# Nanobody substitutions against a bacterial DUF1905 domain-containing protein

The target was a DUF1905 domain-containing protein from bacteria.

Target sequence: MFEADLVRWPGESAWVFAPVPAEHAPERAGAFGRVPVTATVDGTRWATSVWRDKEAGWLLAVPKRIRAGKDHGDVVRVEVEVDPSRLGT

Starting nanobody (VHH), numbered sequentially along the chain: QVQLVESGGGLVQPGRSLRLSCAASGYSVSNFAMAWYRQAPGKQRELVAGILDEELIYYADSVKGRFTISRDNGKNTVYLQMNSLKPEDTAVYYCNVMFQGYWGQGTQVTVSS

Computed backbone of the complex, before any changes:
Amino acid sequence: MFEADLVRWPGESAWVFAPVPAEHAPERAGAFGRVPVTATVDGTRWATSVWRDKEAGWLLAVPKRIRAGKDHGDVVRVEVEVDPSRLGT
Amino acid sequence: QVQLVESGGGLVQPGRSLRLSCAASGYSVSNFAMAWYRQAPGKQRELVAGILDEELIYYADSVKGRFTISRDNGKNTVYLQMNSLKPEDTAVYYCNVMFQGYWGQGTQVTVSS
């Protein structure tokens, strides 16, 4: 588990991401920088993916329904677990 | 490694529709975060629409309600359905694999009387 400051990315996009520190991120990305995970944010668990960006590192997109009104600059508590059953999907 | 083939551009009158296609070769599009960008002459390239998954879709305010991004895994293709086209939509449209920096060559869309 780790804390993350939510950020909007890329730039002025409407997407909100939680950066994932390397010690909590997958050891390798697929050919496209996507790894399926089960994520937990502030106690809410759902199936999603993390994305590896060349410059920003690993990113977890946090849907509006999950972040409960939190936005850029707010802190969330995060858990990420690789979902091997969805690798290669 | 990822090859992107864009198609569907053309010259159309205002109010008409076009559907742009971006076919990925060798890999399933369900593994990508995909986006459409556009660049008009003398302007910066701007993000038009993006799809991370079916829950995480973005549209620029200038196209919201008129454009729809989608993907068809059976055809391994991402689409941009562009309805109610306006002269200000005139641009080269680029398909992009997000996070990995792969770009298509672009397809011209011209909306003119």
């Amino acid at each position: 588990m780790f804390e993350a400051d939510l950020v909007r990315w890329p730039g002025e996009s409407a997407w909100v991401f939680a950066p994932v520190p390397a010690e909590h991120a997958p050891e390798r990305a697929g050919a496209f920088g996507r790894v399926p995970v089960t994520a937990t944010v502030d106690g809410t668990r759902w199936a999603t993916s993390v994305w590896r960006d060349k410059e920003a590192g690993w990113l977890l997109a946090v849907p509006k329904r999950i972040r409960a009104g939190k936005d850029h600059g707010d802190v969330v508590r995060v858990e990420v677990e690789v979902d091997p059953s969805r690798l290669g999907t | 490694q990822v090859q992107l083939v864009e198609s569907g551009g053309g010259l159309v009158q205002p109010g008409r529709s076009l559907r742009l296609s971006c076919a990925a070769s060798g890999y399933s599009v369900s593994n990508f975060a995909m986006a459409w960008y556009r660049q008009a002459p003398g302007k910066q390239r701007e993000l038009v629409a993006g799809i991370l998954d079916e829950e995480l879709i973005y549209y620029a305010d200038s196209v919201k309600g008129r454009f729809t991004i989608s993907r068809d895994n059976g055809k391994n293709t991402v689409y941009l359905q562009m309805n109610s086209l306006k002269p200000e939509d005139t641009a080269v449209y680029y398909c992009n694999v997000m996070f990995q920096g792969y770009w298509g060559q672009g397809t011209q869309v011209t909306v003119s009387s």

All structures and outcomes here were computed, so statements about binding are predictions rather than measurements.

## The surface around target Trp51

Variant 1 combined A33S, Y58N and F99Y and ranked far worse than the starting design, which served as the initial reference. In CDR3, binder Phe99 had rested against target Trp9, Phe17, Trp51 and Asp53; tyrosine no longer reached Phe17. In CDR2, Asn58 kept target Trp15 but gave up Ser13 and Ala14, while Ser33 in CDR1 still met target Trp51. Binder Glu46 also approached the like-charged target Glu12. Reduced packing and charge repulsion may both have contributed.

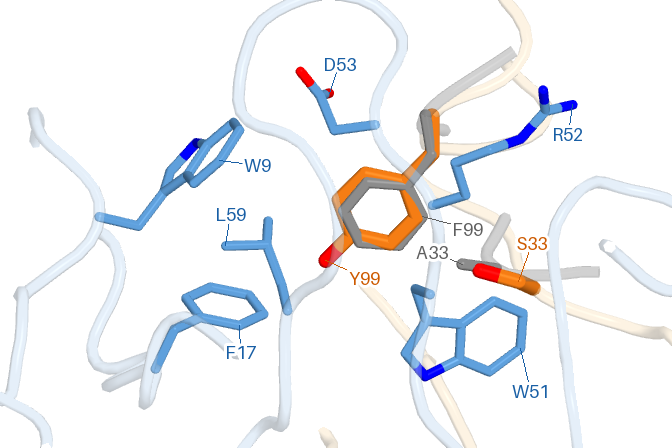
F99Y and A33S near target Trp9, Phe17 and Trp51, with old side chains gray, new ones orange and target residues blue. Here and below, any dashes link polar atoms that lie close in one sampled model; some don't hold up in repeat predictions, and the text doesn't count them.

Variant 2, carrying D53I, E55Y and F99W, ranked far lower than the reference. No reliable complex was modelled, leaving only the old contacts to interpret. Binder Asp53 had merely grazed target Thr48, but Glu55 in CDR2 had formed a salt bridge with target Arg65, which a neutral tyrosine could not reproduce.

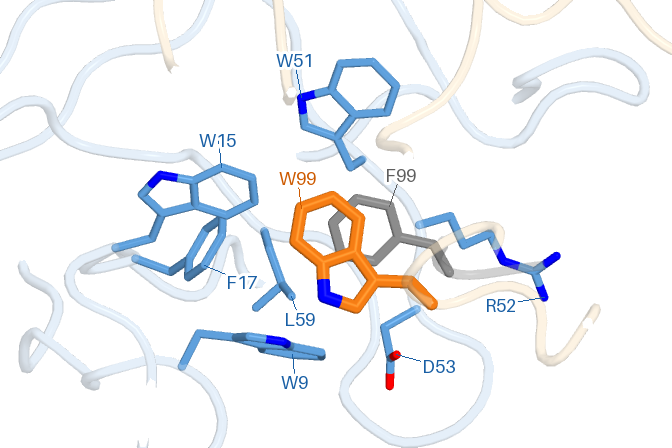
F99W with target Trp9, Phe17, Trp51 and Asp53.

With N31Y and F99W, variant 3 left predicted affinity about unchanged, and the reference was kept. Binder Trp99 retained target Phe17, Trp51 and Asp53 but not Trp9. In CDR1, Tyr31 exchanged the asparagine's hydrogen bond to target Arg34 for packing and backbone hydrogen bonds at Gly88 and Thr89. Tryptophan could evidently be accommodated at position 99, suggesting that variant 2 had suffered from its CDR2 substitutions.

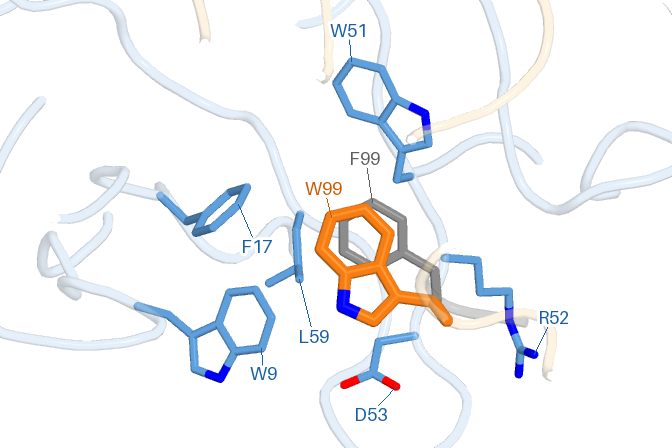
F99W beside target Phe17, Trp51 and Asp53.

Variant 4 paired N31T with F99N, and predicted affinity fell sharply. The binder could not be placed with confidence. Asn31 had hydrogen-bonded to target Arg34, but variant 3 had managed without that bond. The likelier cause was a small polar amide replacing the ring that had nestled among the target's aromatic residues.

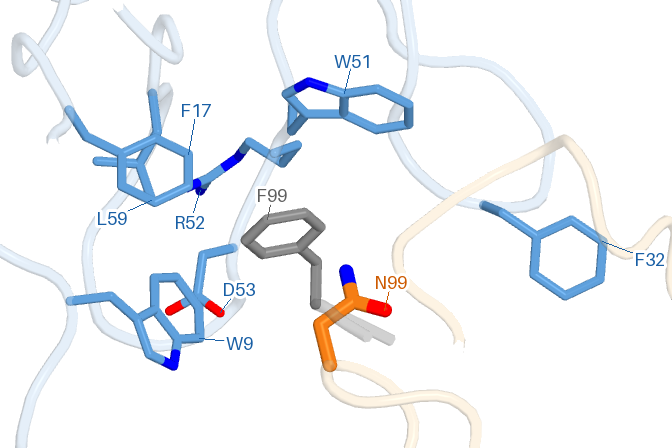
F99N with target Trp9, Phe17 and Trp51.

## Loop contacts from target Phe32 to Trp15

F32Y, G50S and Q100E together made variant 5, which ranked much worse. In CDR3, binder Gln100 had lain against target Phe32 and hydrogen-bonded to the Arg52 backbone; glutamate only brushed Arg52 and Lys54. Unlike an amide, a carboxylate cannot donate a hydrogen bond, which may explain that loss. Binder Tyr32 preserved the contact with target Phe32, and Ser50 in CDR2 gained a hydrogen bond to target Trp15, but binder Val2 and Asn31 lost their contacts with target Phe32 and Arg34, respectively.

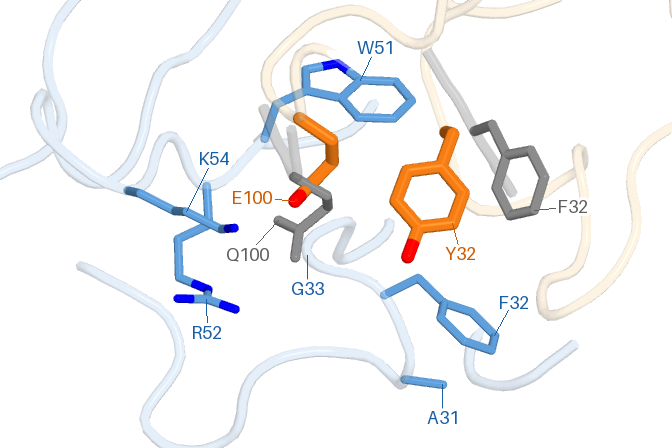
Q100E and F32Y near target Phe32, Arg52 and Lys54.

Variant 6 introduced Y27F, L56Y and F99Y and ranked far below the reference. Its binding geometry was uncertain. Binder Tyr27 in CDR1 had contacted target Phe32, while Leu56 in CDR2 had sat against target Trp15 and Pro63, with a backbone hydrogen bond to Trp15. A bulky ring at 56 or a hydroxyl at 99 might have fitted poorly, but their effects could not be separated.

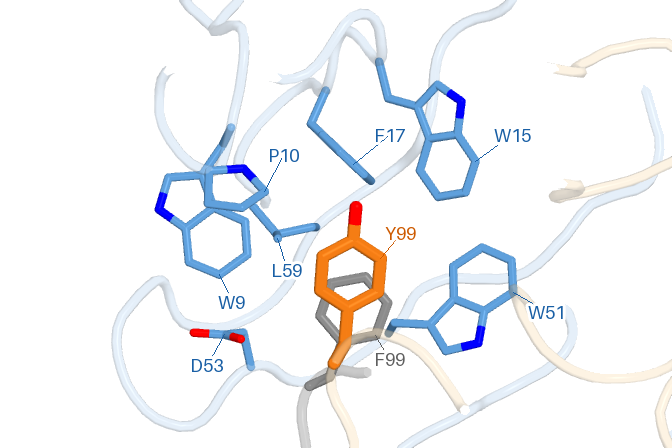
F99Y with target Trp9, Phe17 and Trp51.

For variant 7, L56I with F99I, predicted affinity dropped steeply. Binder Ile99 reached only target Trp9, giving up Phe17, Trp51 and Asp53. Ile56 packed against target Trp15, Ala61 and Pro63 but lacked the backbone hydrogen bond. Both substitutions preserved hydrophobic character, so the result suggested that side-chain shape mattered as well.

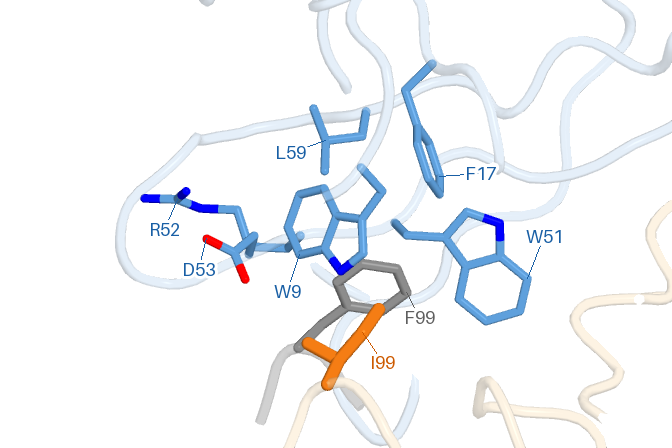
F99I with target Trp9, Phe17, Trp51 and Asp53.

Variant 8 contained G50W, I51Y and Q100Y and ranked lower. Where glycine had scarcely met target Trp15, binder Trp50 spread across Trp9, Pro10, Trp15 and Phe17. However, binder Leu52 lost its packing against Trp15 and Leu56 its hydrogen bond, as though the indole had displaced them. Binder Tyr51 made no lasting contact. Tyr100 stayed on target Phe32 but bonded to the backbone of Gly33 instead of Arg52.

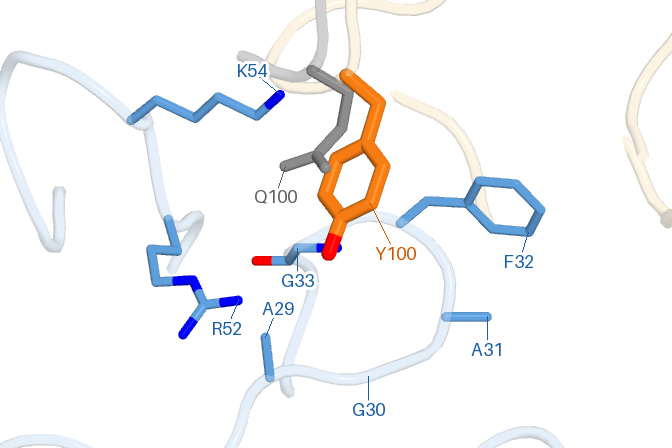
Q100Y near target Phe32, Gly33 and Arg52.

Variant 9, with A33S and L52F, ranked far worse. In CDR2, binder Phe52 kept the leucine's contacts with target Trp15 and Phe17 and added Trp51, which Ser33 also continued to touch. These contacts did not explain the decline. Crowding by the ring, or a poorly satisfied serine hydroxyl, remained possible.

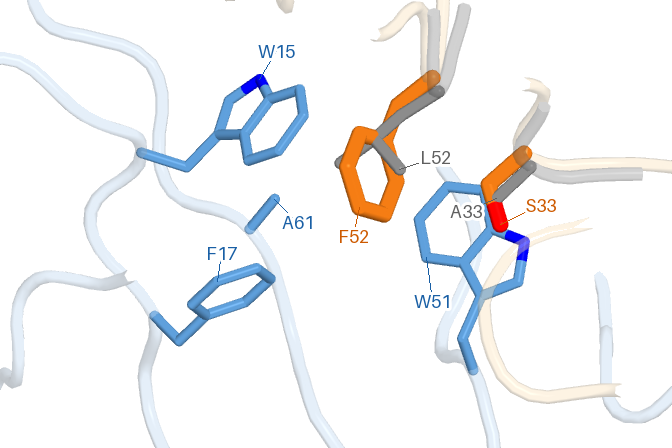
L52F and A33S near target Trp15, Phe17 and Trp51.

S30N, F32L and F99W gave variant 10 about the same rank as the reference, which remained in place. Binder Trp99 again lost target Trp9, this time adding Leu59 to Phe17, Trp51 and Asp53. In CDR1, binder Leu32 maintained the contact with target Phe32, so an aromatic ring seemed dispensable there. Asn30 formed no persistent contact, where serine had only skimmed target Arg34.

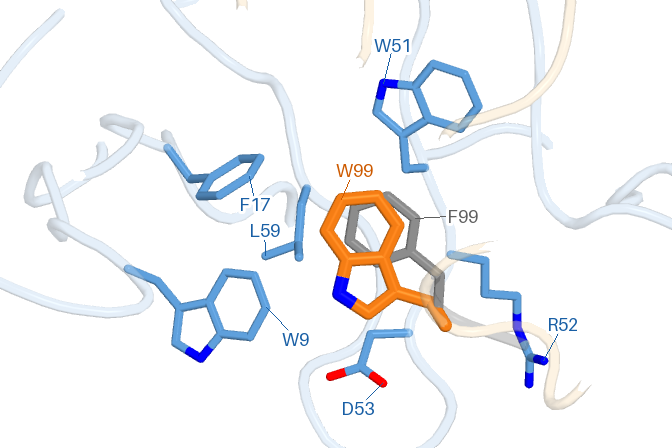
F99W beside target Phe17, Trp51, Asp53 and Leu59.

Variant 11 brought together Y27I, L56D and Y58R, and predicted affinity fell. Binder Ile27 did not sustain the tyrosine's contact with target Phe32. Asp56 hydrogen-bonded to target Trp15 but lost Pro63, and Arg58 kept Trp15 without Ser13 or Ala14. Charged side chains were probably a poor match for this largely nonpolar surface, although the CDR1 loss may also have counted.

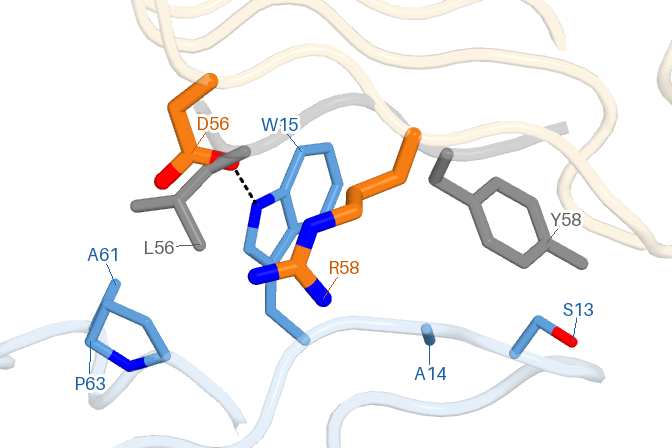
Y58R and L56D near target Ser13, Ala14, Trp15 and Pro63.

Variant 12 carried N31I, F32Y and Y58F and ranked better, becoming the reference for subsequent variants. Binder Ile31 traded the hydrogen bond to target Arg34 for packing against target Phe32, joined there by binder Val29. Binder Tyr32 moved from target Phe32 to Arg34 and Thr89, hydrogen-bonding to the Thr89 backbone. Phe58 preserved the contacts with target Ser13, Ala14 and Trp15 without a hydroxyl. The CDR1 rearrangement plausibly helped, but no substitution was isolated, and F32Y had also appeared in the much poorer variant 5.

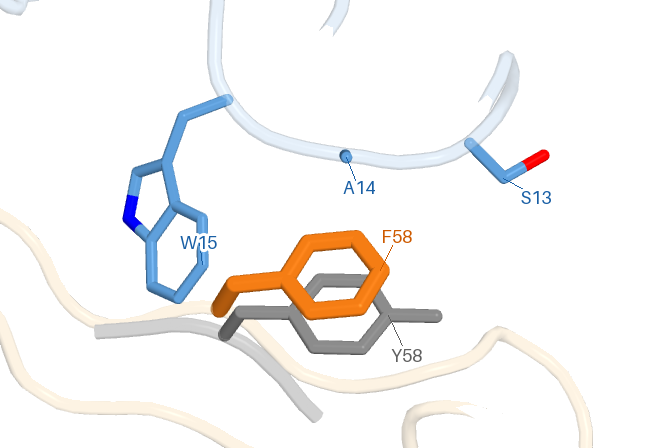
Y58F against target Ser13, Ala14 and Trp15.

## The CDR1 and CDR3 face

With V29Y, S30V and F99Q, variant 13 ranked below the new reference. The binder shifted on the target. Its Tyr29 left target Phe32 for Lys54, forming a bond between backbones, while Val30 made only glancing contacts. Gln99 touched target Trp9 and bonded to the Pro10 backbone, but lost Phe17, Trp51, Asp53 and Leu59. Binder Gln100 also lost its bond to target Arg52. The new polar contacts apparently did not make up for the lost packing.

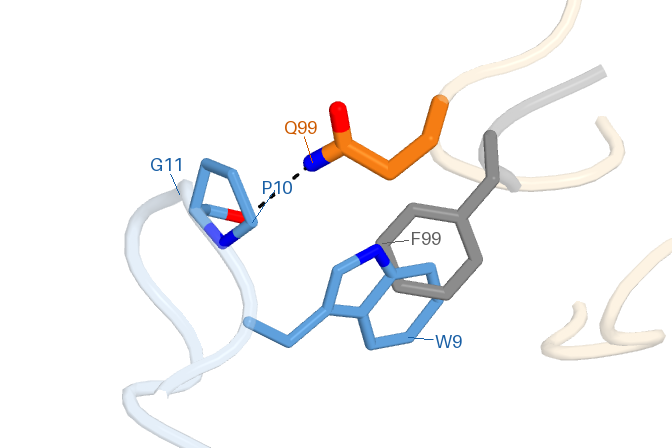
F99Q near target Trp9, Pro10 and Gly11, with the old binder superimposed on the new pose.

## CDR2 along target Trp15 and Arg65

Variant 14 combined L52I, L56G and Y102R and ranked much lower. Modelling yielded no dependable placement. In the reference, binder Leu52 had contacted target Trp15 and Phe17, Leu56 had covered Trp15, Ala61 and Pro63, and Tyr102 in CDR3 had leaned on target Phe32. Reshaping one leucine, removing the other's side chain and charging the aromatic position could each have weakened this packing.

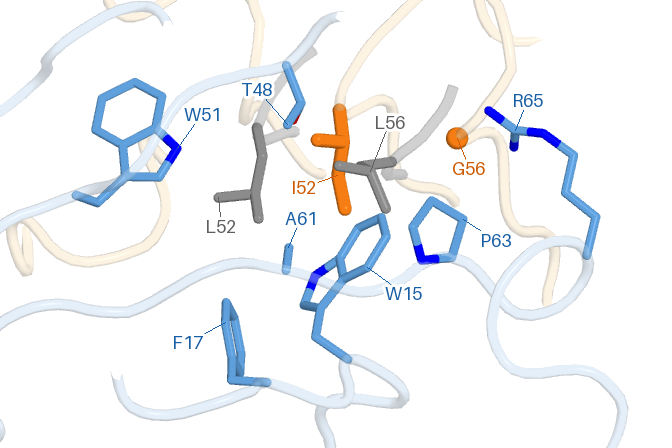
L52I and L56G with target Trp15, Phe17, Ala61 and Pro63.

Predicted affinity fell markedly for variant 15, which carried G50A, E55D and L56K. Binder Asp55 kept its negative charge but lost the salt bridge to target Arg65, probably because it was too short. Lys56 only grazed target Trp15, Thr48 and Pro63, without the leucine's packing or backbone hydrogen bond. Ala50 gained contact with target Trp15, which was apparently too little to compensate.

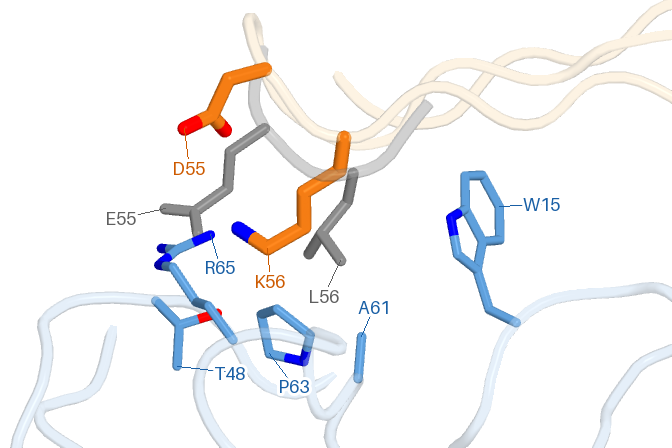
L56K and E55D near target Trp15, Pro63 and Arg65.

Variant 16, G50L plus E55G, ranked far worse. Neither new residue held a stable contact, and the salt bridge to target Arg65 disappeared. Binder Asp53 formed a different one with target Arg34, but Val29, Leu56 and Met98 lost their packing against target Phe32, Ala61 and Trp15, respectively. The missing glutamate and the added bulk at position 50 were both plausible causes.

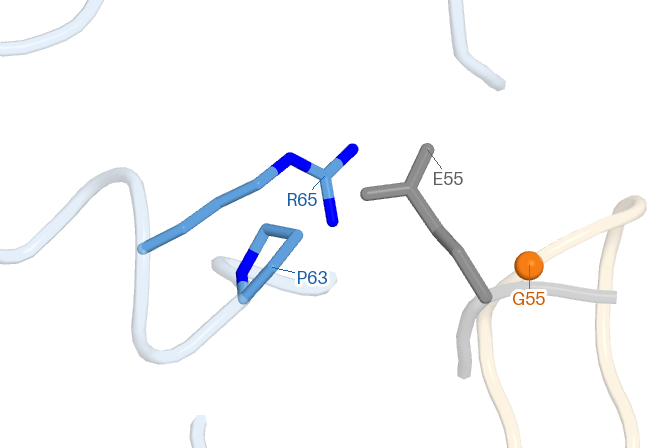
E55G with target Pro63 and Arg65.

## Around target Phe32 and Trp9

Y27F, G50D and Q100R placed variant 17 far below the reference. No trustworthy complex emerged. Binder Tyr27 and Gln100 had both contacted target Phe32, and Gly50 had lain just within reach of target Trp15. Aspartate might have buried a charge beside that indole, while arginine might have been repelled by target Arg52 and Lys54; neither explanation could be confirmed.

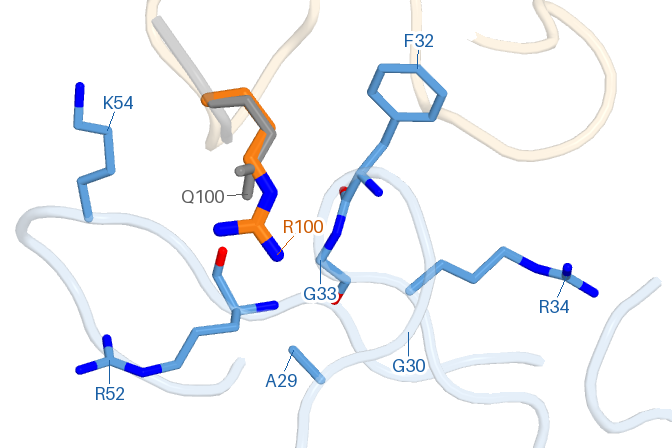
Q100R near target Phe32, Arg52 and Lys54, with the variant superimposed on the earlier design's pose.

Variant 18 made two CDR1 substitutions, Y27H and S30R, and predicted affinity rose, making it the new reference. Binder His27 packed against target Phe32 as tyrosine had, and Arg30, like serine, hardly reached it. The only added contact was between framework Leu47 and target Trp15. The contacts therefore offered no clear explanation, and neither substitution could be credited alone.

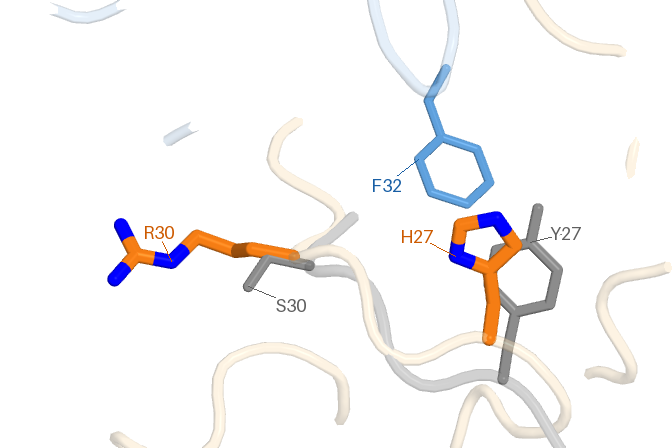
Y27H and S30R beside target Phe32.

Variant 19 introduced F58Y and F99V and ranked far lower. The binder shifted, with Val99 retaining only target Trp9 and Tyr58 lightly touching target Glu12, Ser13 and Trp15. Binder Val2 and Val29 both lost target Phe32. Because tyrosine at 58 had packed well in the starting design, the small, branched valine was the likelier cause, consistent with the isoleucine in variant 7.

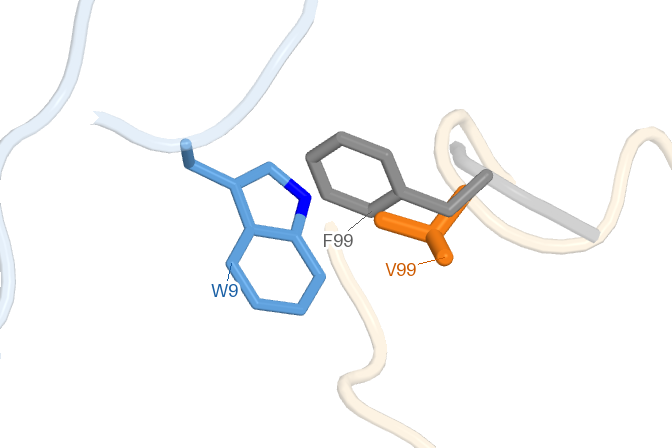
F99V near target Trp9, with the old binder superimposed on the new pose.

## The complex and the target's preferences

The best design overall was variant 18, which ranked better than the start and had a confidently modelled interface. It carried N31I, F32Y and Y58F from variant 12, together with Y27H and S30R.

Final sequence: QVQLVESGGGLVQPGRSLRLSCAASGHSVRIYAMAWYRQAPGKQRELVAGILDEELIFYADSVKGRFTISRDNGKNTVYLQMNSLKPEDTAVYYCNVMFQGYWGQGTQVTVSS

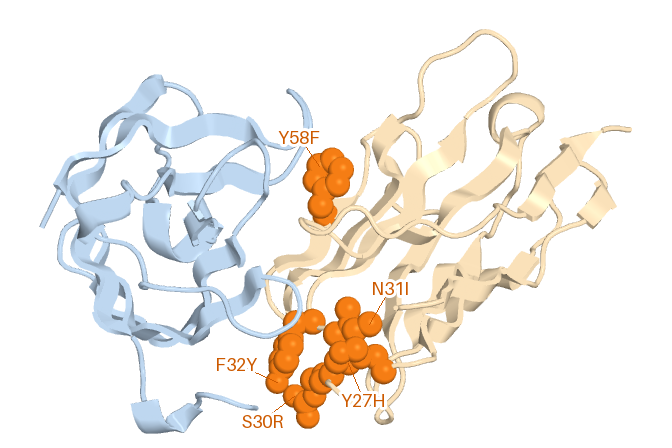
The final complex, with the target pale blue, the binder pale orange and side chains differing from the start shown as orange spheres.

Because substitutions were always combined, the preferences at individual positions remained inferences. The predictions favored a large aromatic side chain without a hydroxyl at binder position 99, facing target Phe17 and Trp51. Phenylalanine served well and tryptophan was tolerated, whereas every variant with tyrosine, an amide or a branched aliphatic residue there ranked lower.

Along target Trp15, the predictions favored leucines at binder positions 52 and 56, an aromatic ring at 58 and glycine at 50, with Glu55 long enough to reach target Arg65. Around target Phe32, they favored a ring at binder position 27, nonpolar Val29 and Ile31, and Tyr102, with Gln100 bonding to the target backbone. Binder Tyr32 extended this face to target Arg34 and Thr89, and Ala33 sat against target Trp51.

CDR1 was the most adaptable loop and held most of the retained substitutions. The changes to avoid, on these predictions, were any side chain at 50, serine at 33, charge at 56, 58 or 100, loss of the glutamate at 55, and a small or polar residue at 99.